Researcher: A tryptophan on a helix of the ribonuclease VapC, from an Omnitrophica bacterium, stands out at the site where this minibinder sits.

The target sequence is MSEWIWMNGNRVLLDTNAVIAFFDGVPAAEGAIWSFENRSVPVIVVGELRFGALRSHKVTENLSKIDWFVSQCEVLTVQNQTAIEYARIRNDLMRKGRPIPENDIWIAAMAAEYESPLITVDSHFAHVAGIEIIGI

The 74-residue starting binder is MSERDRRRLINFLKYLAEKAKFESEEAREYLSDLLDSVRRGEITPDARDRFVALLEDAGRDPDEIEAILELFFD

How do they meet?

Modeller: All the structures here are computed, and every verdict on binding is a prediction drawn from a modelled interface, with nothing measured. The binder's first helix lies across the target's Glu30, Gly31, Trp34 and Ser35, and also reaches Asn10, Phe36, Glu37 and Glu132. Its fourth helix covers Pro27, Gly31, Ala32 and Ser35, and the binder's loop residue Arg60 pairs with Glu30.

Researcher: The first round is Phe12Tyr, in the binder's first helix. Phe12 rests against the target's Glu30, Gly31, Trp34 and Ser35, with a backbone hydrogen bond to Trp34. What happens?

Modeller: The modelled interface is essentially unchanged, so Phe12 stays. Tyrosine hydrogen-bonds to Glu30 and still covers Gly31 and Ser35, and the binder's Arg60 now touches Pro27, but contact with Trp34 disappears. The gains and losses may cancel.

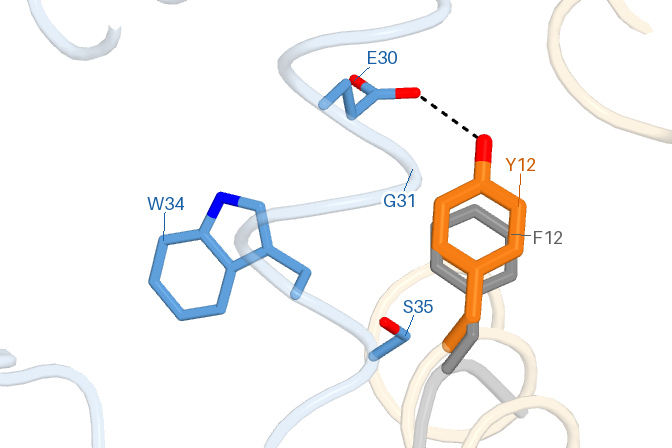
Phe12Tyr beside the target's Glu30, Gly31, Trp34 and Ser35, with the old side chain gray, the new one orange and target residues blue. These views use one predicted model apiece and draw its polar contacts as dashes; the text goes by what most predictions agree on, which may be fewer bonds.

Researcher: What about Leu71Val, in the fourth helix? The leucine lies against the target's Gly31 and Ala32.

Modeller: The modelled interface improves, and this becomes the best design so far. Val71 touches Ala28 and Gly31, while the binder's Ala67 reaches Pro27 and its Phe72 reaches Gly31. Glycine and alanine make a shallow surface, so a shorter side chain probably lets the whole helix settle closer.

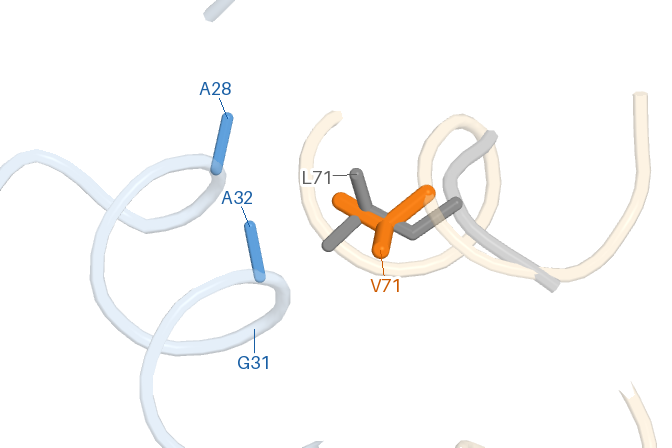
Leu71Val with the target's Ala28, Gly31 and Ala32.

Researcher: With Val71 in place, the next replacement is Leu34Phe. The binder's Leu34, in the second helix, has no lasting contact with the target.

Modeller: Here the modelled interface improves, so Phe34 joins Val71 in the best design so far. The phenylalanine makes no lasting contact either. A larger hydrophobic side chain might adjust how the binder's helices pack together, but the contacts offer no explanation.

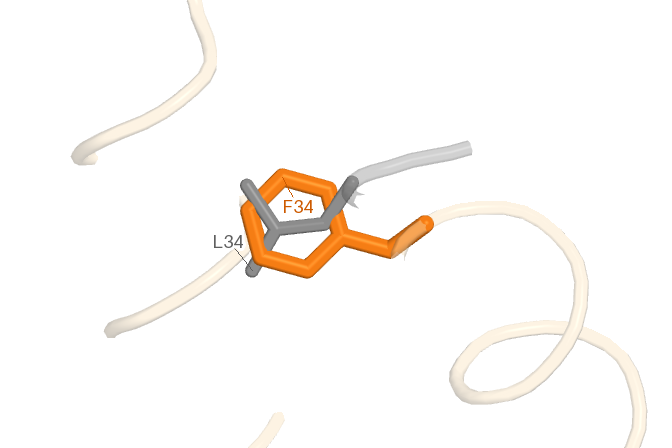
Leu34Phe, with no target residue near enough to show.

Researcher: How does Lys19Gln fare? This first-helix lysine forms a salt bridge with the target's Glu30.

Modeller: The modelled interface holds level, and Lys19 is retained. Glutamine has no charge and keeps no regular contact with the target. The salt bridge seems dispensable, perhaps because the binder's Tyr15 and Arg60 already serve Glu30.

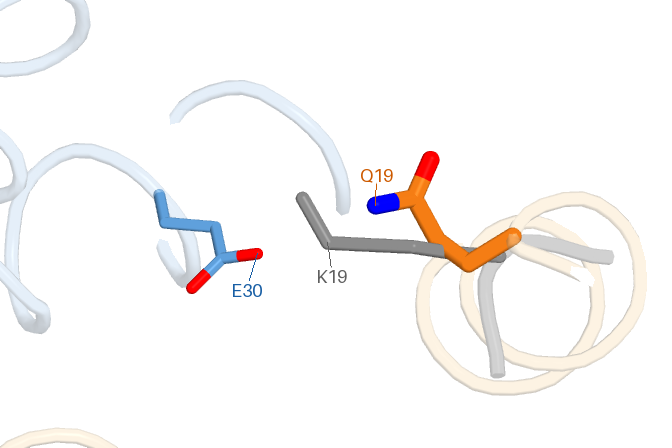
Lys19Gln and the target's Glu30.

Researcher: This round combines Ser37Ala in the binder's second helix, Asp46Ser in a loop and Phe51Leu in the third helix. None of the old residues consistently touches the target.

Modeller: Together they make the modelled interface deteriorate, and all are discarded. The new residues also stay clear of the target, so contacts do not account for it. The binder's own fold may be affected, but no single replacement can be blamed.

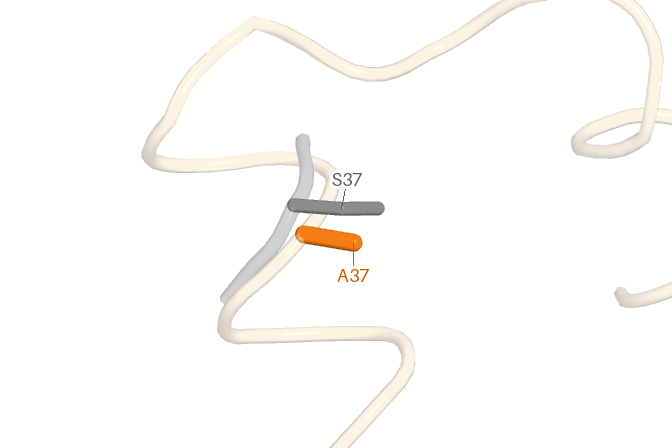
Ser37Ala, with no target residue within drawing range.

Researcher: And Tyr15Val, in the first helix? The tyrosine hydrogen-bonds to the target's Glu30 and leans on both Glu30 and Trp34.

Modeller: The modelled interface deteriorates sharply, so Tyr15 remains. The binder adopts a different pose, with Val15 against the target's Asn10 and Arg11. Valine has neither a ring to lay on Trp34 nor a hydroxyl for Glu30, which suggests that the original pose loses an anchor.

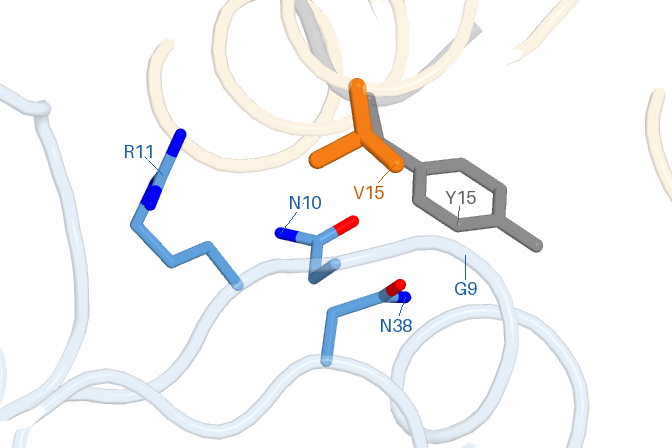
Tyr15Val, with the old binder overlaid on the new pose, near the target's Gly9, Asn10, Arg11 and Asn38.

Researcher: Now Phe12Tyr is applied to the design carrying Val71 and Phe34. Here Phe12 contacts the target's Glu30, Gly31, Trp34 and Ser35, without the backbone hydrogen bond.

Modeller: In this setting the modelled interface deteriorates, and phenylalanine is kept. Yet Tyr12 preserves those contacts and adds hydrogen bonds to Glu30 and the Trp34 backbone, so the contacts do not explain the loss. In neither design does the hydroxyl help, possibly because its bond does not repay the cost of shedding water.

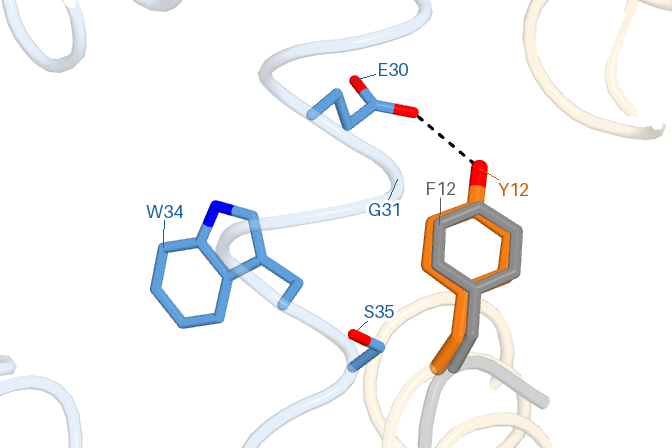
Phe12Tyr among the target's Glu30, Gly31, Trp34 and Ser35.

Researcher: What comes of Glu64Ala? This fourth-helix glutamate sits against the target's Pro27.

Modeller: The modelled interface deteriorates, leaving Glu64 in place. Alanine still touches Pro27, so the reason is unclear. Something particular to glutamate, such as its flexible stem or charged tip, may suit this position.

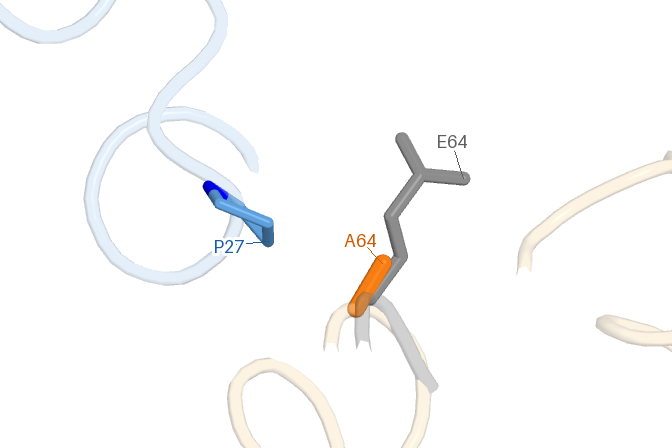
Glu64Ala next to the target's Pro27.

Researcher: Then there is Arg60His, in the binder's loop, where the arginine makes a salt bridge with the target's Glu30.

Modeller: With histidine the modelled interface deteriorates, so Arg60 stays. His60 only grazes Glu30. Being shorter and mostly uncharged, it probably cannot stand in for arginine. The bridge from Lys19 to the same glutamate could be spared, so salt bridges need judging individually.

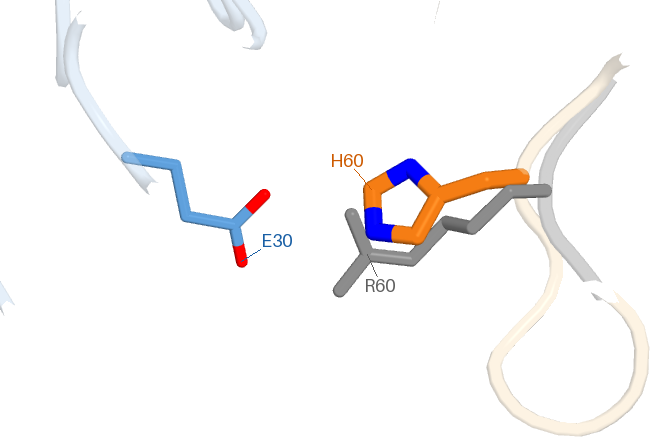
Arg60His and the target's Glu30.

Researcher: What does Tyr15Phe do? The binder's tyrosine again lies on the target's Glu30 and Trp34 and hydrogen-bonds to Glu30.

Modeller: It brings a large deterioration in the modelled interface and is dropped. The ring still meets both residues, but the hydrogen bond to Glu30 is gone. Elsewhere, the binder's Phe12 regains its backbone bond to Trp34 and Val71 loses Ala28. Since only the hydroxyl is removed, its bond to the carboxylate is the likely missing piece.

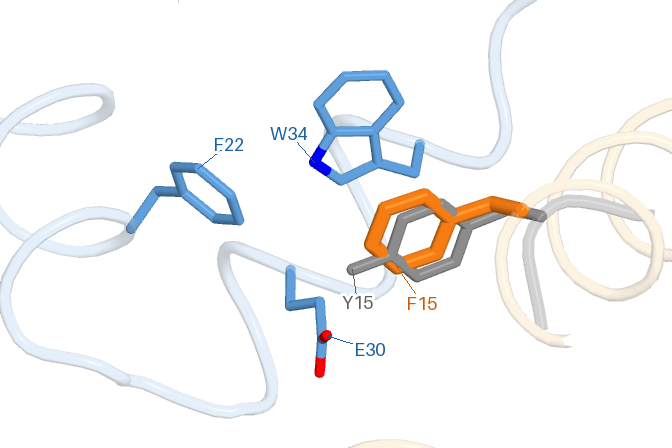
Tyr15Phe with the target's Phe22, Glu30 and Trp34.

Researcher: Next is Arg7His, in the first helix. By now Arg7 only brushes the target's Gly9, Asn10 and Ser35.

Modeller: There is no appreciable change in the modelled interface, and the replacement is not adopted. His7 rests on the target's Trp6 and hydrogen-bonds to it. This position appears peripheral, so even a new bond earns little.

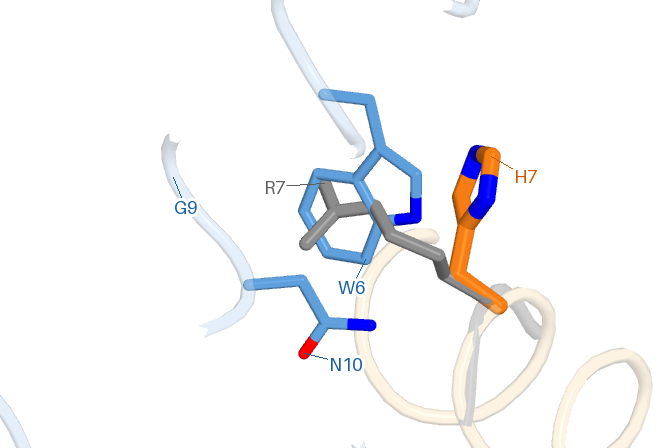
Arg7His near the target's Trp6, Gly9 and Asn10.

Researcher: What of Arg28Gln? The binder's Arg28, in the second helix, makes no sustained contact with the target.

Modeller: The modelled interface stays much as it is, and Arg28 is kept. Glutamine does not engage the target either, and the lost charge seems unimportant here.

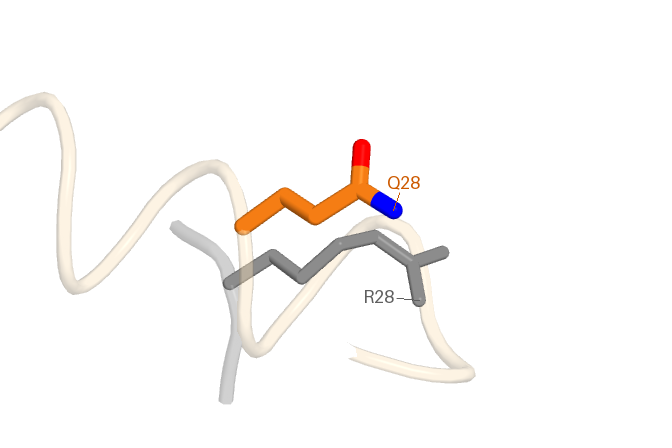
Arg28Gln, with no target residue close enough to appear.

Researcher: Another round combines Arg7Met with Ala53His and Ala58Glu. Arg7 skims the target's Gly9, Asn10 and Ser35, while the alanines, in the binder's third helix, have no stable target contact.

Modeller: The modelled interface improves, and all three enter the best design so far. Met7 just skims Asn10 and Ser35, and His53 and Glu58 stay off the target. The binder's Phe12 recovers its backbone bond to Trp34, while its Glu64 comes near the like-charged Glu30. A small shift in seating could be responsible, but the credit cannot be assigned to any one replacement.

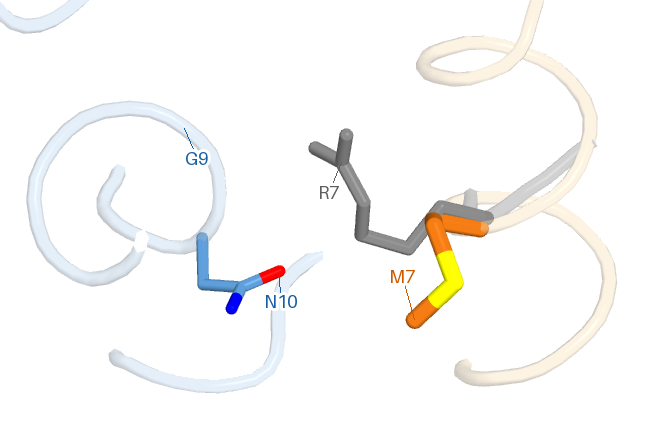
Arg7Met beside the target's Gly9 and Asn10.

Researcher: On that design, what follows from Ser24Asn? The serine is in a binder loop, without persistent target contact.

Modeller: The modelled interface deteriorates, so the serine remains. Asn24 is no more engaged with the target, leaving the result unexplained by contacts. A serine just before a helix often caps it, and asparagine might do that less well here.

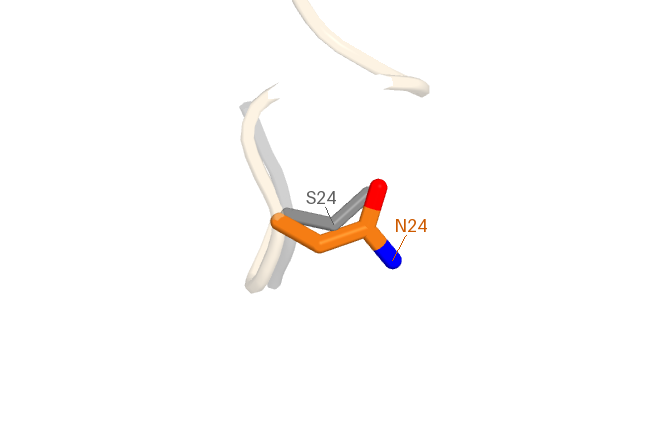
Ser24Asn, with no target residue near enough to draw.

Researcher: And Tyr15Phe on this newer design? The binder's Tyr15 still has its hydrogen bond to the target's Glu30 and its packing against Glu30 and Trp34.

Modeller: Once more the modelled interface deteriorates greatly, and tyrosine is retained. Phe15 keeps the packing and loses the bond. The binder's Glu64 is no longer close to Glu30, but easing that repulsion does not compensate. The repeat strengthens the inference that the hydroxyl matters.

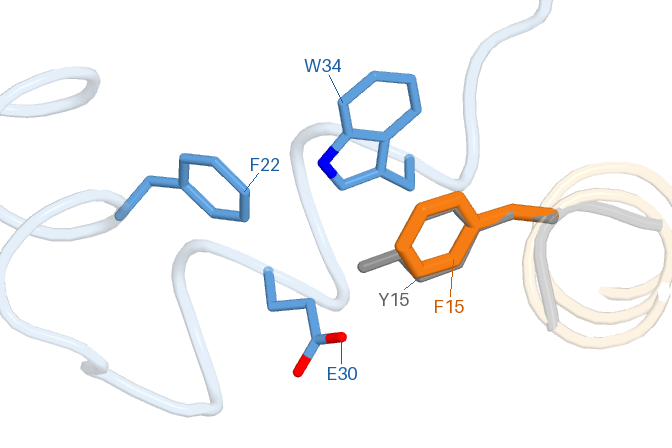
Tyr15Phe alongside the target's Phe22, Glu30 and Trp34.

Researcher: How about Glu64Ala here, where the binder's glutamate touches the target's Pro27 and also lies near the negative Glu30?

Modeller: The modelled interface deteriorates, and Glu64 stays. Alanine keeps contact with Pro27 and removes the pairing of like charges. Whatever glutamate contributes apparently outweighs that repulsion.

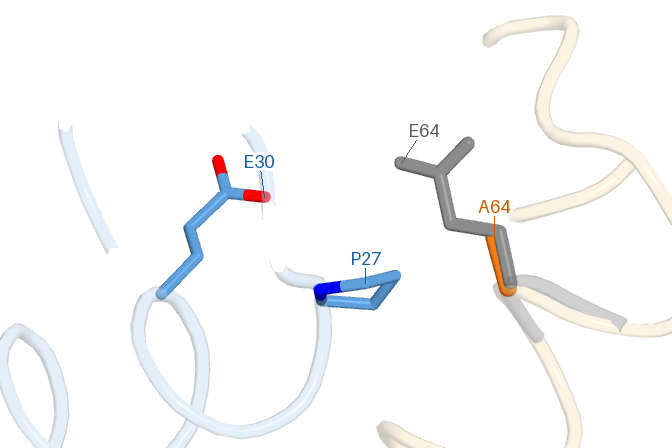
Glu64Ala with the target's Pro27 and Glu30.

Researcher: And Glu64Phe, replacing the same glutamate against Pro27 and near Glu30?

Modeller: This also makes the modelled interface deteriorate, and it is set aside. Phe64 lies on Pro27, and the binder's Ile68 gains contact with Gly31. Since small and large nonpolar residues both fall short, size alone is an unlikely explanation. Glutamate's charge may help within the binder, perhaps by steadying nearby Arg60, though the target contacts do not establish that.

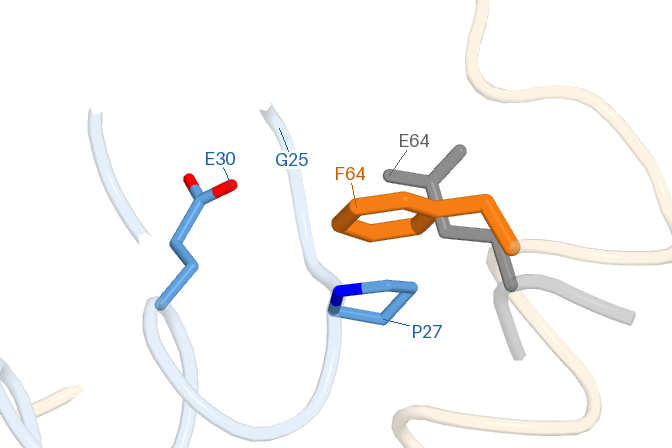
Glu64Phe near the target's Gly25, Pro27 and Glu30.

Researcher: Which design is best overall?

Modeller: The one carrying Leu71Val, Leu34Phe, Arg7Met, Ala53His and Ala58Glu. Its modelled interface improves greatly over the start and is predicted with confidence.

Its sequence is MSERDRMRLINFLKYLAEKAKFESEEAREYLSDFLDSVRRGEITPDARDRFVHLLEDEGRDPDEIEAILEVFFD

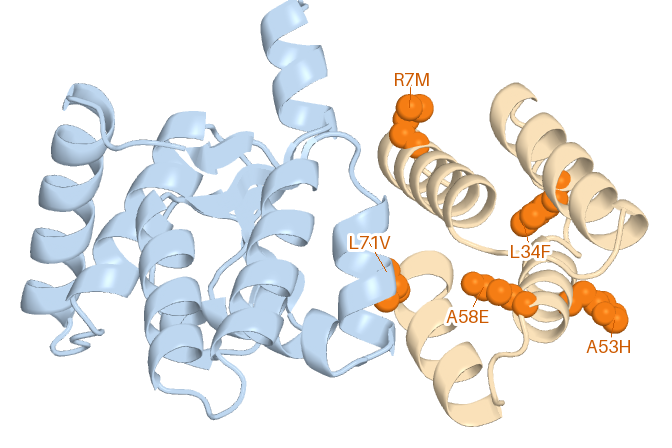
The final complex, with the target pale blue, the binder pale orange and side chains that differ from the start as orange spheres.

Researcher: So what does this target want from a binder?

Modeller: The predictions favor a binder built around the target's Glu30 and Trp34. That means tyrosine at binder position 15, offering both a ring and a hydroxyl, phenylalanine at 12, and arginine at 60 for a salt bridge. Over the shallow patch of Pro27, Ala28 and Gly31, they favor compact valine at 71 and glutamate at 64, with Ala67, Ile68 and Phe72 completing the packing. The binder's Arg8 and Asn11 hydrogen-bond to Ser35 and its Arg4 pairs with Glu132, though these positions are untested.

Binder positions 7, 19 and 28 look tolerant, while others away from the target can still matter, with phenylalanine favored at 34 and serine at 24. The predictions argue against adding a hydroxyl at 12, putting histidine at 60 or making 64 nonpolar, and most strongly against giving up the tyrosine at 15.